The target was a helix-turn-helix protein from Pedobacter.

Target sequence: MQKKNNQIGKTVSANIRKVREKKNFTQDYLAAKLAISQNAYSKIELGYSKITINRLIEIAIILEVEVRTLLNQGGSK

Starting antibody Fv, numbered sequentially along each chain: VH: EVQLVQSGAEVKKPGESLKISCKGSGYNLTKDLIGWVRQMPGKGLEWMGVINPQFLNIRYSPSFQGQVTISADKSISTAYLQWSSLKASDTAMYYCAREEFYKGGKSFDEVLEVWGKGTTVTVSS VL: QSVLTQPPSASGTPGQRVTISCSGSSSNIGGQDIYWYQQLPGTAPKLFIYRNNKKHSGVPDRFSGSKSGTSASLAISGLRSEDEADYYCAAWDSDDTEWVFGTGTKVTVL

The predicted pose of the binder on its target:
């Protein structure tokens, strides 16, 4: 259970990082918009922090993508 | 034209509560953060904290954590700074400022360009 | 709270050049842009210099900014009586995710 949840969360975290880099946003920008530290944001992208549904929606809004873009595993597009 | 309109001057006694406001005019809340800055009489500027009015996420300076409450009401484009029990040392000018992010830019283009005129808070017996 | 260090005062006669230093760290000035604000007595701060060396709209050409390493400088060439004000540097701090202001410099025109 926990190992499967870690893998799903790491997939979402990797998608967040990929989209952020493609759109040329910095981690500092995301951290500032979320009102958290850059270190706290970095842990989200590394998969070391749980991502709530609200946080995922916030990140999608900041990145100007739909939430499904951050959830996609390459099979649902 | 973007403006931040702050509530009027306050004269209070120690122990009283207070909530001051900062209302955006001509302002789109979805793009920027609202910060609060204290200036004690004859002293410099101190950043107190910030709110993202879109998400209601709040970050406080460590010096002000637990001393004040920052909040917002997105429906009326207004941010607030609140004390539950004022102290004489809270006597100061309080500014709100828009923390603007450059569109297409990143953290390097943040700027505090738009400031309210300030709210004077006087706390004395 | 982190703070950027400025001299408390600077002075000059009309026409002289005055410079104001601003000292910080790698997490603010060293890695982020610096901003300068003028505050006239009884008024809100006004943005004068943004992104290290760019003049905000309406700022006289005699104001200039520079940055090197973890330090920055504001220069006023050809000092005028209307330049008498408090000046603050400011930068975003990436480690603390907050704005950090300088201690402020009172410029006096003699």
């Amino acid at each position: 259970m926990q190992k499967k949840n870690n893998q799903i969360g790491k997939t979402v975290s990797a998608n967040i990082r990929k989209v952020r880099e493609k759109k040329n946003f910095t981690q500092d920008y995301l951290a500032a918009k979320l009102a958290i530290s850059q270190n706290a944001y970095s842990k989200i992208e590394l998969g070391y922090s749980k991502i709530t549904i609200n946080r995922l929606i916030e990140i999608a809004i900041i990145l100007e993508v739909e939430v499904r873009t951050l959830l996609n595993q390459g099979g649902s597009k | 034209e973007v403006q931040l309109v702050q509530s009027g001057a306050e004269v209070k006694k120690p122990g009283e509560s207070l909530k001051i406001s900062c209302k955006g005019s001509g302002y789109n809340l979805t793009k920027d953060l609202i910060g609060w800055v204290r200036q004690m009489p004859g002293k410099g500027l101190e950043w107190m904290g910030v709110i993202n009015p879109q998400f209601l996420n709040i970050r406080y300076s460590p010096s002000f954590q637990g001393q004040v409450t920052i909040s917002a009401d997105k429906s009326i484009s207004t941010a607030y700074l609140q004390w539950s029990s004022l102290k004489a040392s809270d006597t100061a000018m309080y500014y709100c400022a828009r923390e603007e992010f450059y569109k297409g830019g990143k953290s390097f283009d943040e700027v505090l360009e738009v400031w309210g005129k300030g709210t004077t808070v006087t706390v004395s017996s | 709270q982190s703070v950027l260090t400025q001299p408390p005062s600077a002075s000059g006669t009309p026409g002289q050049r005055v410079t104001i230093s601003c000292s910080g760290s790698s997490s603010n000035i060293g890695g982020q842009d610096i901003y300068w604000y003028q505050q006239l007595p009884g008024t809100a701060p006004k943005l004068f210099i943004y992104r290290n060396n760019k003049k905000h709209s309406g700022v006289p050409d005699r104001f200039s900014g520079s940055k090197s390493g973890t330090s920055a400088s504001l220069a006023i060439s050809g000092l005028r009586s209307e330049d008498e004000a408090d000046y603050y540097c400011a930068a975003w701090d990436s480690d603390d995710t907050e704005w950090v202001f300088g201690t402020g410099t009172k410029v006096t025109v003699l």

All structures and effects on binding were computed, and none was tested experimentally.

## Design 1: F55K and S94H

Heavy-chain F55K in CDR-H2 was paired with light-chain S94H in CDR-L3. F55 had rested against the target's helical E58, I61 and I62, while S94 had only grazed target D28 and Q38. As for this pair, the binder ended up with far worse predicted binding, and the starting design remained the incumbent. No reliable pose emerged. Placing a charge against two isoleucines was plausibly costly, although neither substitution was tried alone.

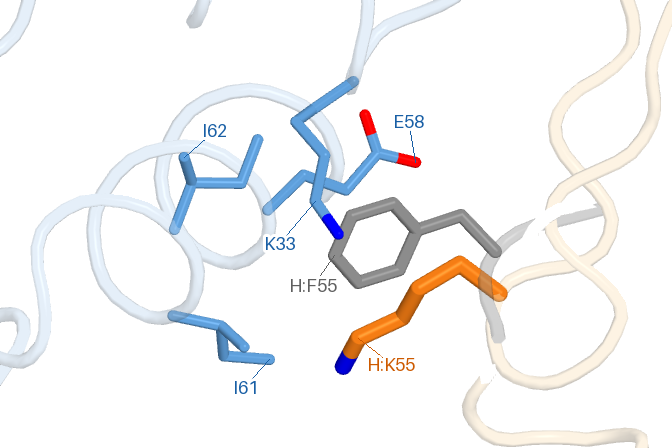
Heavy-chain F55K is overlaid on the earlier pose, with the old side chain gray, the new one orange, and target K33, E58, I61 and I62 blue. Each close-up shows one of several predicted models, with close polar atoms joined by dashes; only those that persist from model to model count as bonds in the text.

## Design 2: T97S

Light-chain T97S removed a methyl group from CDR-L3. The threonine had lain against target I36 and S37 and hydrogen-bonded to the backbone of I36 and Q38. Put simply, the substitution made the binder stick more tightly in the prediction, and this design became the incumbent. Serine kept the S37 contact and Q38 bond but let go of I36, which heavy-chain R59 now touched. The smaller residue may have let both chains settle better around this target loop.

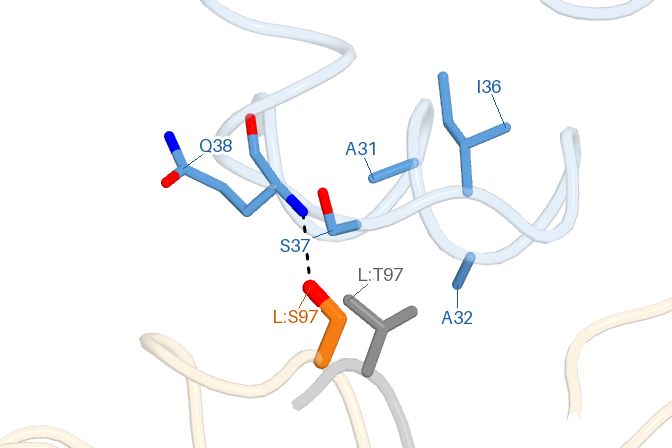
Light-chain T97S is shown with target A31, A32, I36, S37 and Q38.

## Design 3: K103N

Heavy-chain K103N replaced a CDR-H3 lysine that had no lasting contact with the target. Edited this way, the binder was expected to bind about as strongly, so the incumbent stayed. Asparagine also made no lasting contact, although heavy-chain L33 now met target A32. The charge at this position apparently mattered little here.

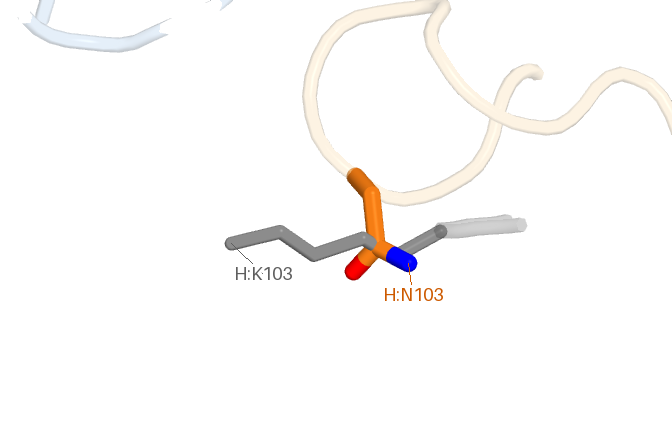
Heavy-chain K103N is shown with no target residue near enough to draw.

## Design 4: N52F and F55P

Heavy-chain N52F and F55P both altered CDR-H2. N52 had hydrogen-bonded to the backbone of target K33, and F55 had covered target E58, I61 and I62. As for these substitutions, modeled binding ended up far worse, and both were dropped. The complex could not be modeled with confidence. Phenylalanine cannot supply asparagine's side-chain hydrogen bond, and proline offers less surface while constraining the loop, so either could have been responsible.

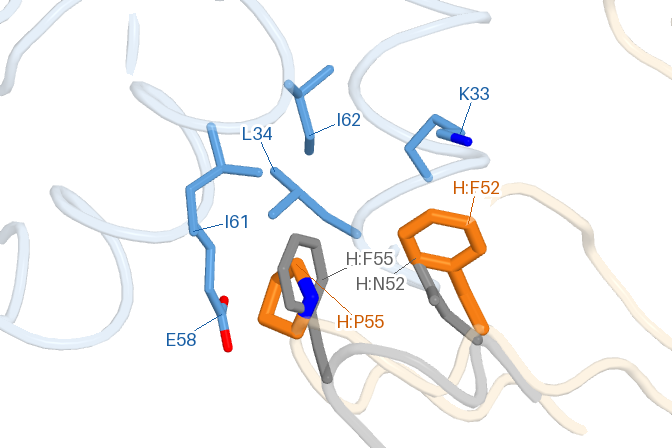
Heavy-chain N52F and F55P are overlaid on the earlier pose beside target K33, L34, E58, I61 and I62.

## Design 5: N52R and R59D

Heavy-chain N52R lengthened the residue bonded to the target's K33 backbone, while heavy-chain R59D reversed the charge of one lying along target A35, I36 and S37. Put simply, the pair was predicted to make the binder stick far less tightly, and the incumbent stood. There was no trustworthy pose to inspect. Arginine may have been too long for the backbone bond, or aspartate too short to cover the loop.

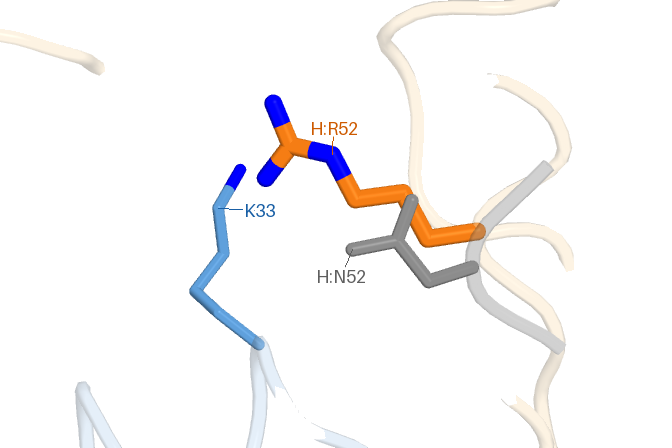
Heavy-chain N52R is overlaid on the earlier pose beside target K33.

## Design 6: N52D and S107D

Heavy-chain N52D and S107D introduced two acids. N52 had bonded to the target's K33 backbone, while S107 in CDR-H3 had only brushed target T26. With these substitutions, the binder was expected to bind far less strongly, and neither was kept. Its placement was uncertain. Aspartate matches asparagine in size but cannot donate a hydrogen bond to a backbone carbonyl, a possible explanation that could not be separated from S107D.

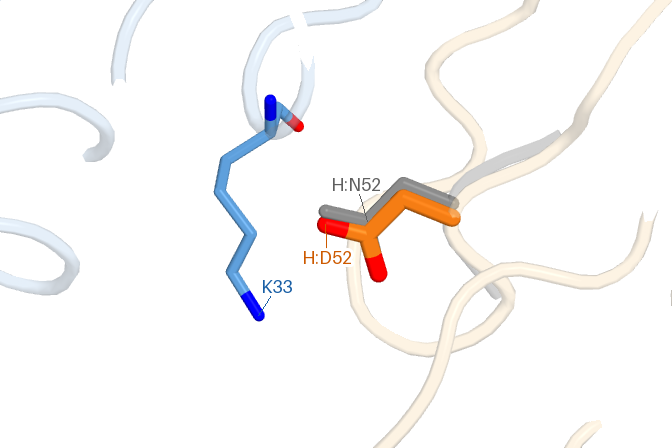
Heavy-chain N52D is overlaid on the earlier pose next to target K33.

## Design 7: N57W

Heavy-chain N57W put a large aromatic ring in CDR-H2. The asparagine had touched target L34 and hydrogen-bonded to both its backbone and target E58. As for N57W, the binder ended up far worse in predicted binding, leaving the incumbent in place. No dependable pose was found. Tryptophan probably could not reproduce those polar contacts, and its rigid bulk may have fitted poorly between the target helices.

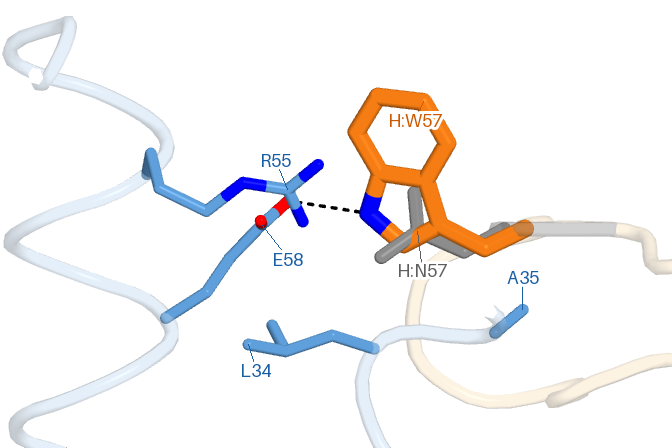
Heavy-chain N57W is shown with target L34, A35, R55 and E58.

## Design 8: N57R and I58T

Heavy-chain N57R and I58T changed adjacent residues. N57 had linked target L34 and E58, while I58 had scarcely reached target A35. Put simply, the pair tightened predicted binding, and this design became the incumbent. R57 gave up the backbone bond but lay against L34 and E58 and formed a salt bridge with E58, despite the nearby positive charge of target R55. T58 remained marginal. The flexible arginine's salt bridge seemed the likelier source of the gain, though it was not isolated.

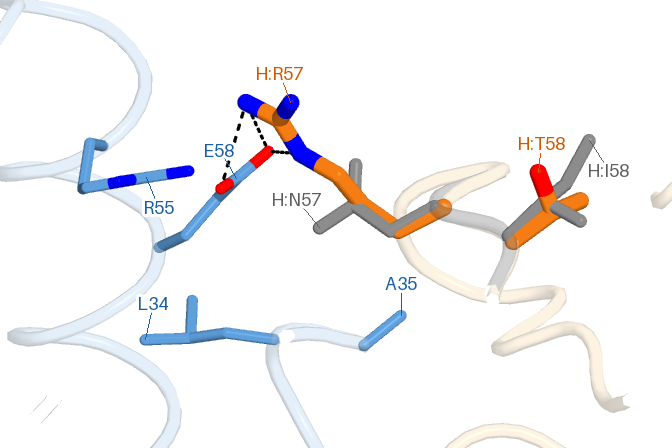
Heavy-chain N57R and I58T are shown with target L34, A35, R55 and E58.

## Design 9: K106R

Heavy-chain K106R preserved the charge of a CDR-H3 residue that had leaned on target F25. So edited, the binder was predicted to bind about as strongly, and lysine was retained. Arginine kept the F25 contact and added hydrogen bonds to the target backbone at K23 and T26, plus a salt bridge with target E64. These contacts did not explain the unchanged result, although exposed polar bonds often barely repay the cost of displacing water.

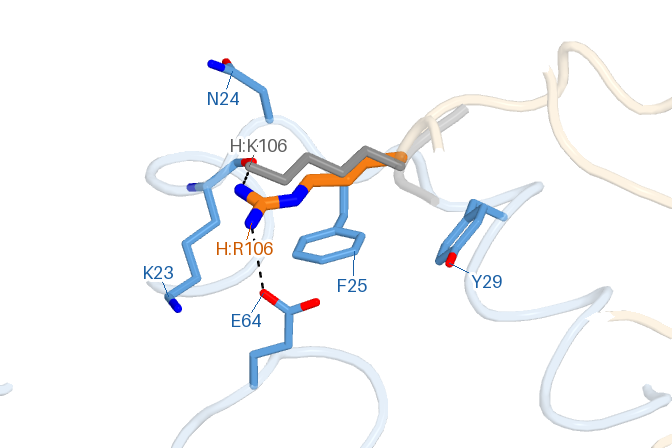
Heavy-chain K106R is shown with target K23, N24, F25, Y29 and E64.

## Design 10: Y102K and K103N

Heavy-chain Y102K and K103N removed an aromatic ring and shifted a positive charge along CDR-H3. Neither original residue had touched the target consistently. As for this combination, the binder ended up with better computed binding and became the incumbent. The new residues made no persistent contacts either, so the interface offered no explanation. K103N alone had been neutral in an earlier background, which pointed tentatively to Y102K or the pairing.

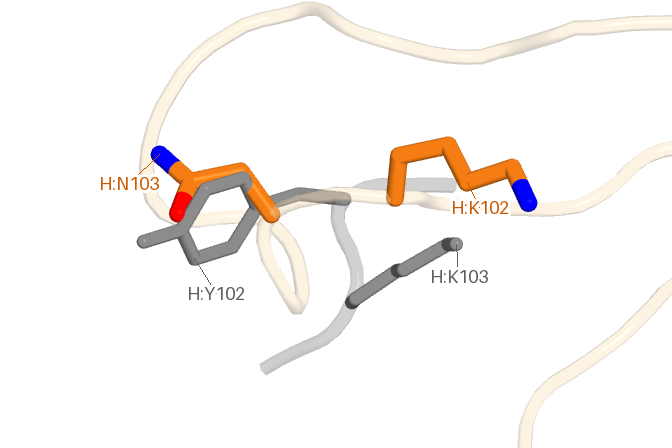
Heavy-chain Y102K and K103N are shown with no target residue near enough to draw.

## Design 11: N52D and F101L

Heavy-chain N52D was combined with heavy-chain F101L. N52 had bonded to the target's K33 backbone, and F101 in CDR-H3 had nestled against Y29, A32 and K33 on the same helix. Put simply, the substitutions left the modeled binder sticking far less tightly, and both were discarded. No convincing pose remained. Leucine may have covered the helix less well than a flat ring, but N52D had already appeared in a much weaker design and might have accounted for the loss.

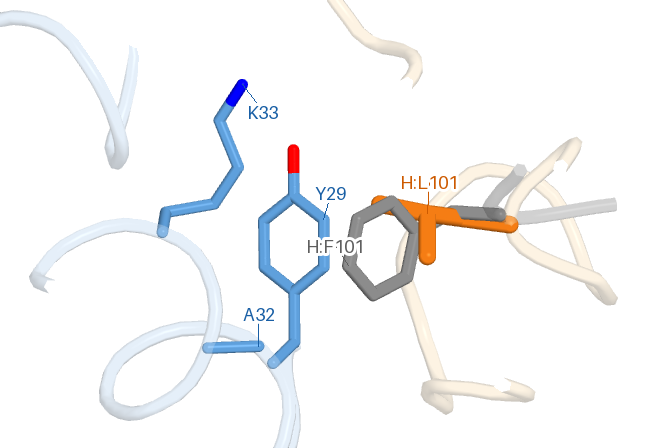
Heavy-chain F101L is shown with target Y29, A32 and K33.

## Design 12: R59E and S97I

Heavy-chain R59E and light-chain S97I altered residues facing the same target loop. R59 had run along target A35, I36 and S37, while S97 had touched S37 and bonded to the Q38 backbone. With both substitutions, the binder was expected to bind far less strongly, and the incumbent held. New contacts could not be assigned reliably. The charge reversal, the exchange of a small hydroxyl for branched hydrocarbon, or both may have disrupted the fit.

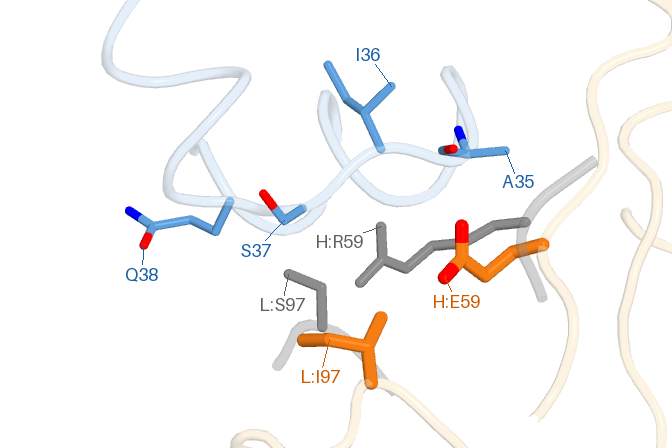
Heavy-chain R59E and light-chain S97I are shown with target A35, I36, S37 and Q38.

## Design 13: K106G

Heavy-chain K106G removed a side chain that had rested on target N24 and F25 in the incumbent. As for K106G, predicted binding ended up worse, and lysine stayed. Glycine only skimmed target Y29, and neighboring heavy-chain G105 lost its backbone bond with target T26. Since arginine had been tolerated, a long, basic side chain probably helped hold this stretch of CDR-H3 against the target loop.

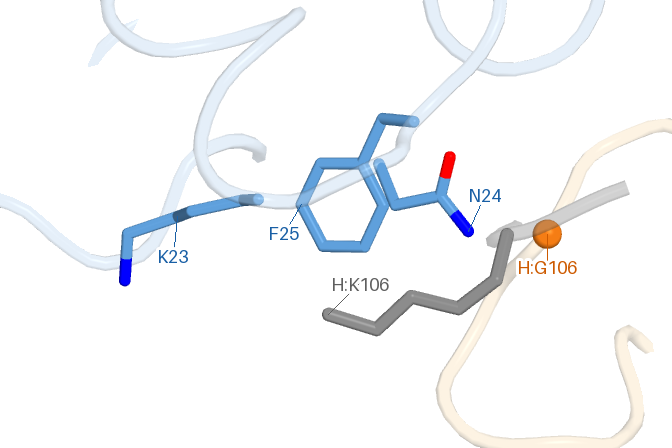
Heavy-chain K106G is shown with target K23, N24 and F25.

## Design 14: R57M and S94D

Heavy-chain R57M came with light-chain S94D. R57 had formed the salt bridge with target E58, while S94 had lightly touched target D28 and Q38. Put simply, the pair was computed to make the binder stick far less tightly, and it was set aside. Methionine lay against target L34 without the salt bridge, and D94 sat close to the similarly charged D28. Lost attraction and added repulsion could both have contributed.

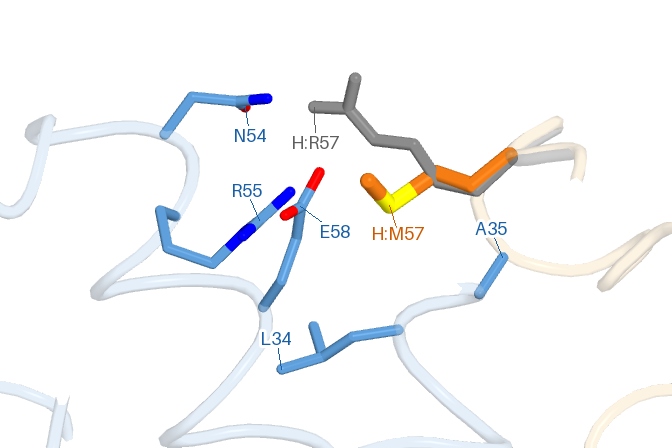
Heavy-chain R57M is shown with target L34, A35, N54, R55 and E58.

## Design 15: Q32F and W92H

Light-chain Q32F in CDR-L1 and W92H in CDR-L3 replaced residues that had made only glancing contact with target D28 in the incumbent. Edited this way, the binder was predicted to bind more strongly and became the incumbent. F32 pressed against target D28 and Q38, while H92 touched D28 and hydrogen-bonded to it.

The rest of CDR-L3 changed its grip. Light-chain S94 gained backbone-to-backbone bonds with target Q38 and N39, and light-chain D95 bonded to N39, while light-chain S97 lost its contacts with target S37 and Q38. A smaller, polar ring beside a new packing surface may have allowed this rearrangement, but neither substitution could be credited alone.

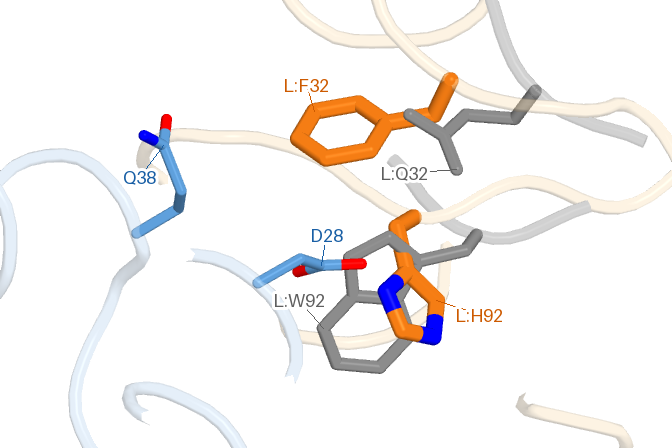
Light-chain Q32F and W92H are shown with target D28 and Q38.

## What the predictions favored

Design 15 was the best overall, with far better predicted binding than the start. It carried heavy-chain N57R, I58T, Y102K and K103N, and light-chain Q32F, W92H and T97S.

Final sequence: VH: EVQLVQSGAEVKKPGESLKISCKGSGYNLTKDLIGWVRQMPGKGLEWMGVINPQFLRTRYSPSFQGQVTISADKSISTAYLQWSSLKASDTAMYYCAREEFKNGGKSFDEVLEVWGKGTTVTVSS VL: QSVLTQPPSASGTPGQRVTISCSGSSSNIGGFDIYWYQQLPGTAPKLFIYRNNKKHSGVPDRFSGSKSGTSASLAISGLRSEDEADYYCAAHDSDDSEWVFGTGTKVTVL

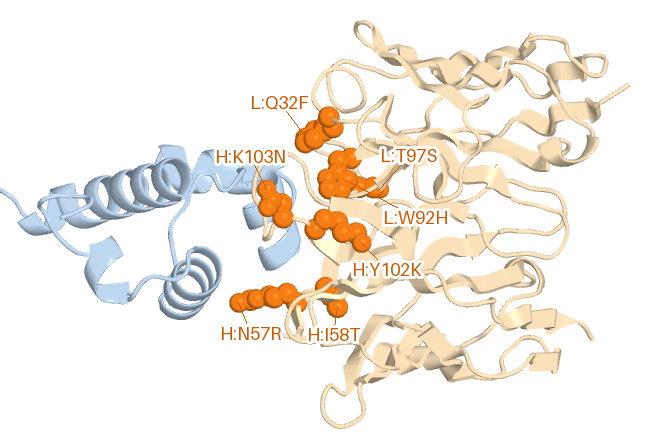
The final complex is shown with the target pale blue, the binder pale orange and side chains that differ from the start as orange spheres.

On the heavy chain, the predictions favored aromatic rings against the target helices: F55 on E58, I61 and I62, and F101 on Y29, A32 and K33. They also favored a small hydrogen-bond donor, N52, at the target's K33 backbone, and the long R59 along target A35 to S37. Evidence for these four positions came from contacts and paired substitutions only. Heavy-chain position 57 did best as arginine facing target E58, and position 106 accepted lysine or arginine beside target F25.

On the light chain, the predictions favored aromatic F32 together with polar H92 around target D28, with S94 and D95 bonding to the target's Q38 and N39 region. Small, polar serine was preferred at position 97, at least before those contacts shifted.

The modeled results argued against tryptophan at heavy-chain 57 and glycine at heavy-chain 106. Less directly, they discouraged replacing heavy-chain N52, F55 or F101, or giving up the R57 salt bridge. Every design that introduced an acid, at heavy-chain 52, 59 or 107 or light-chain 94, had far worse predicted binding, though each carried a second substitution.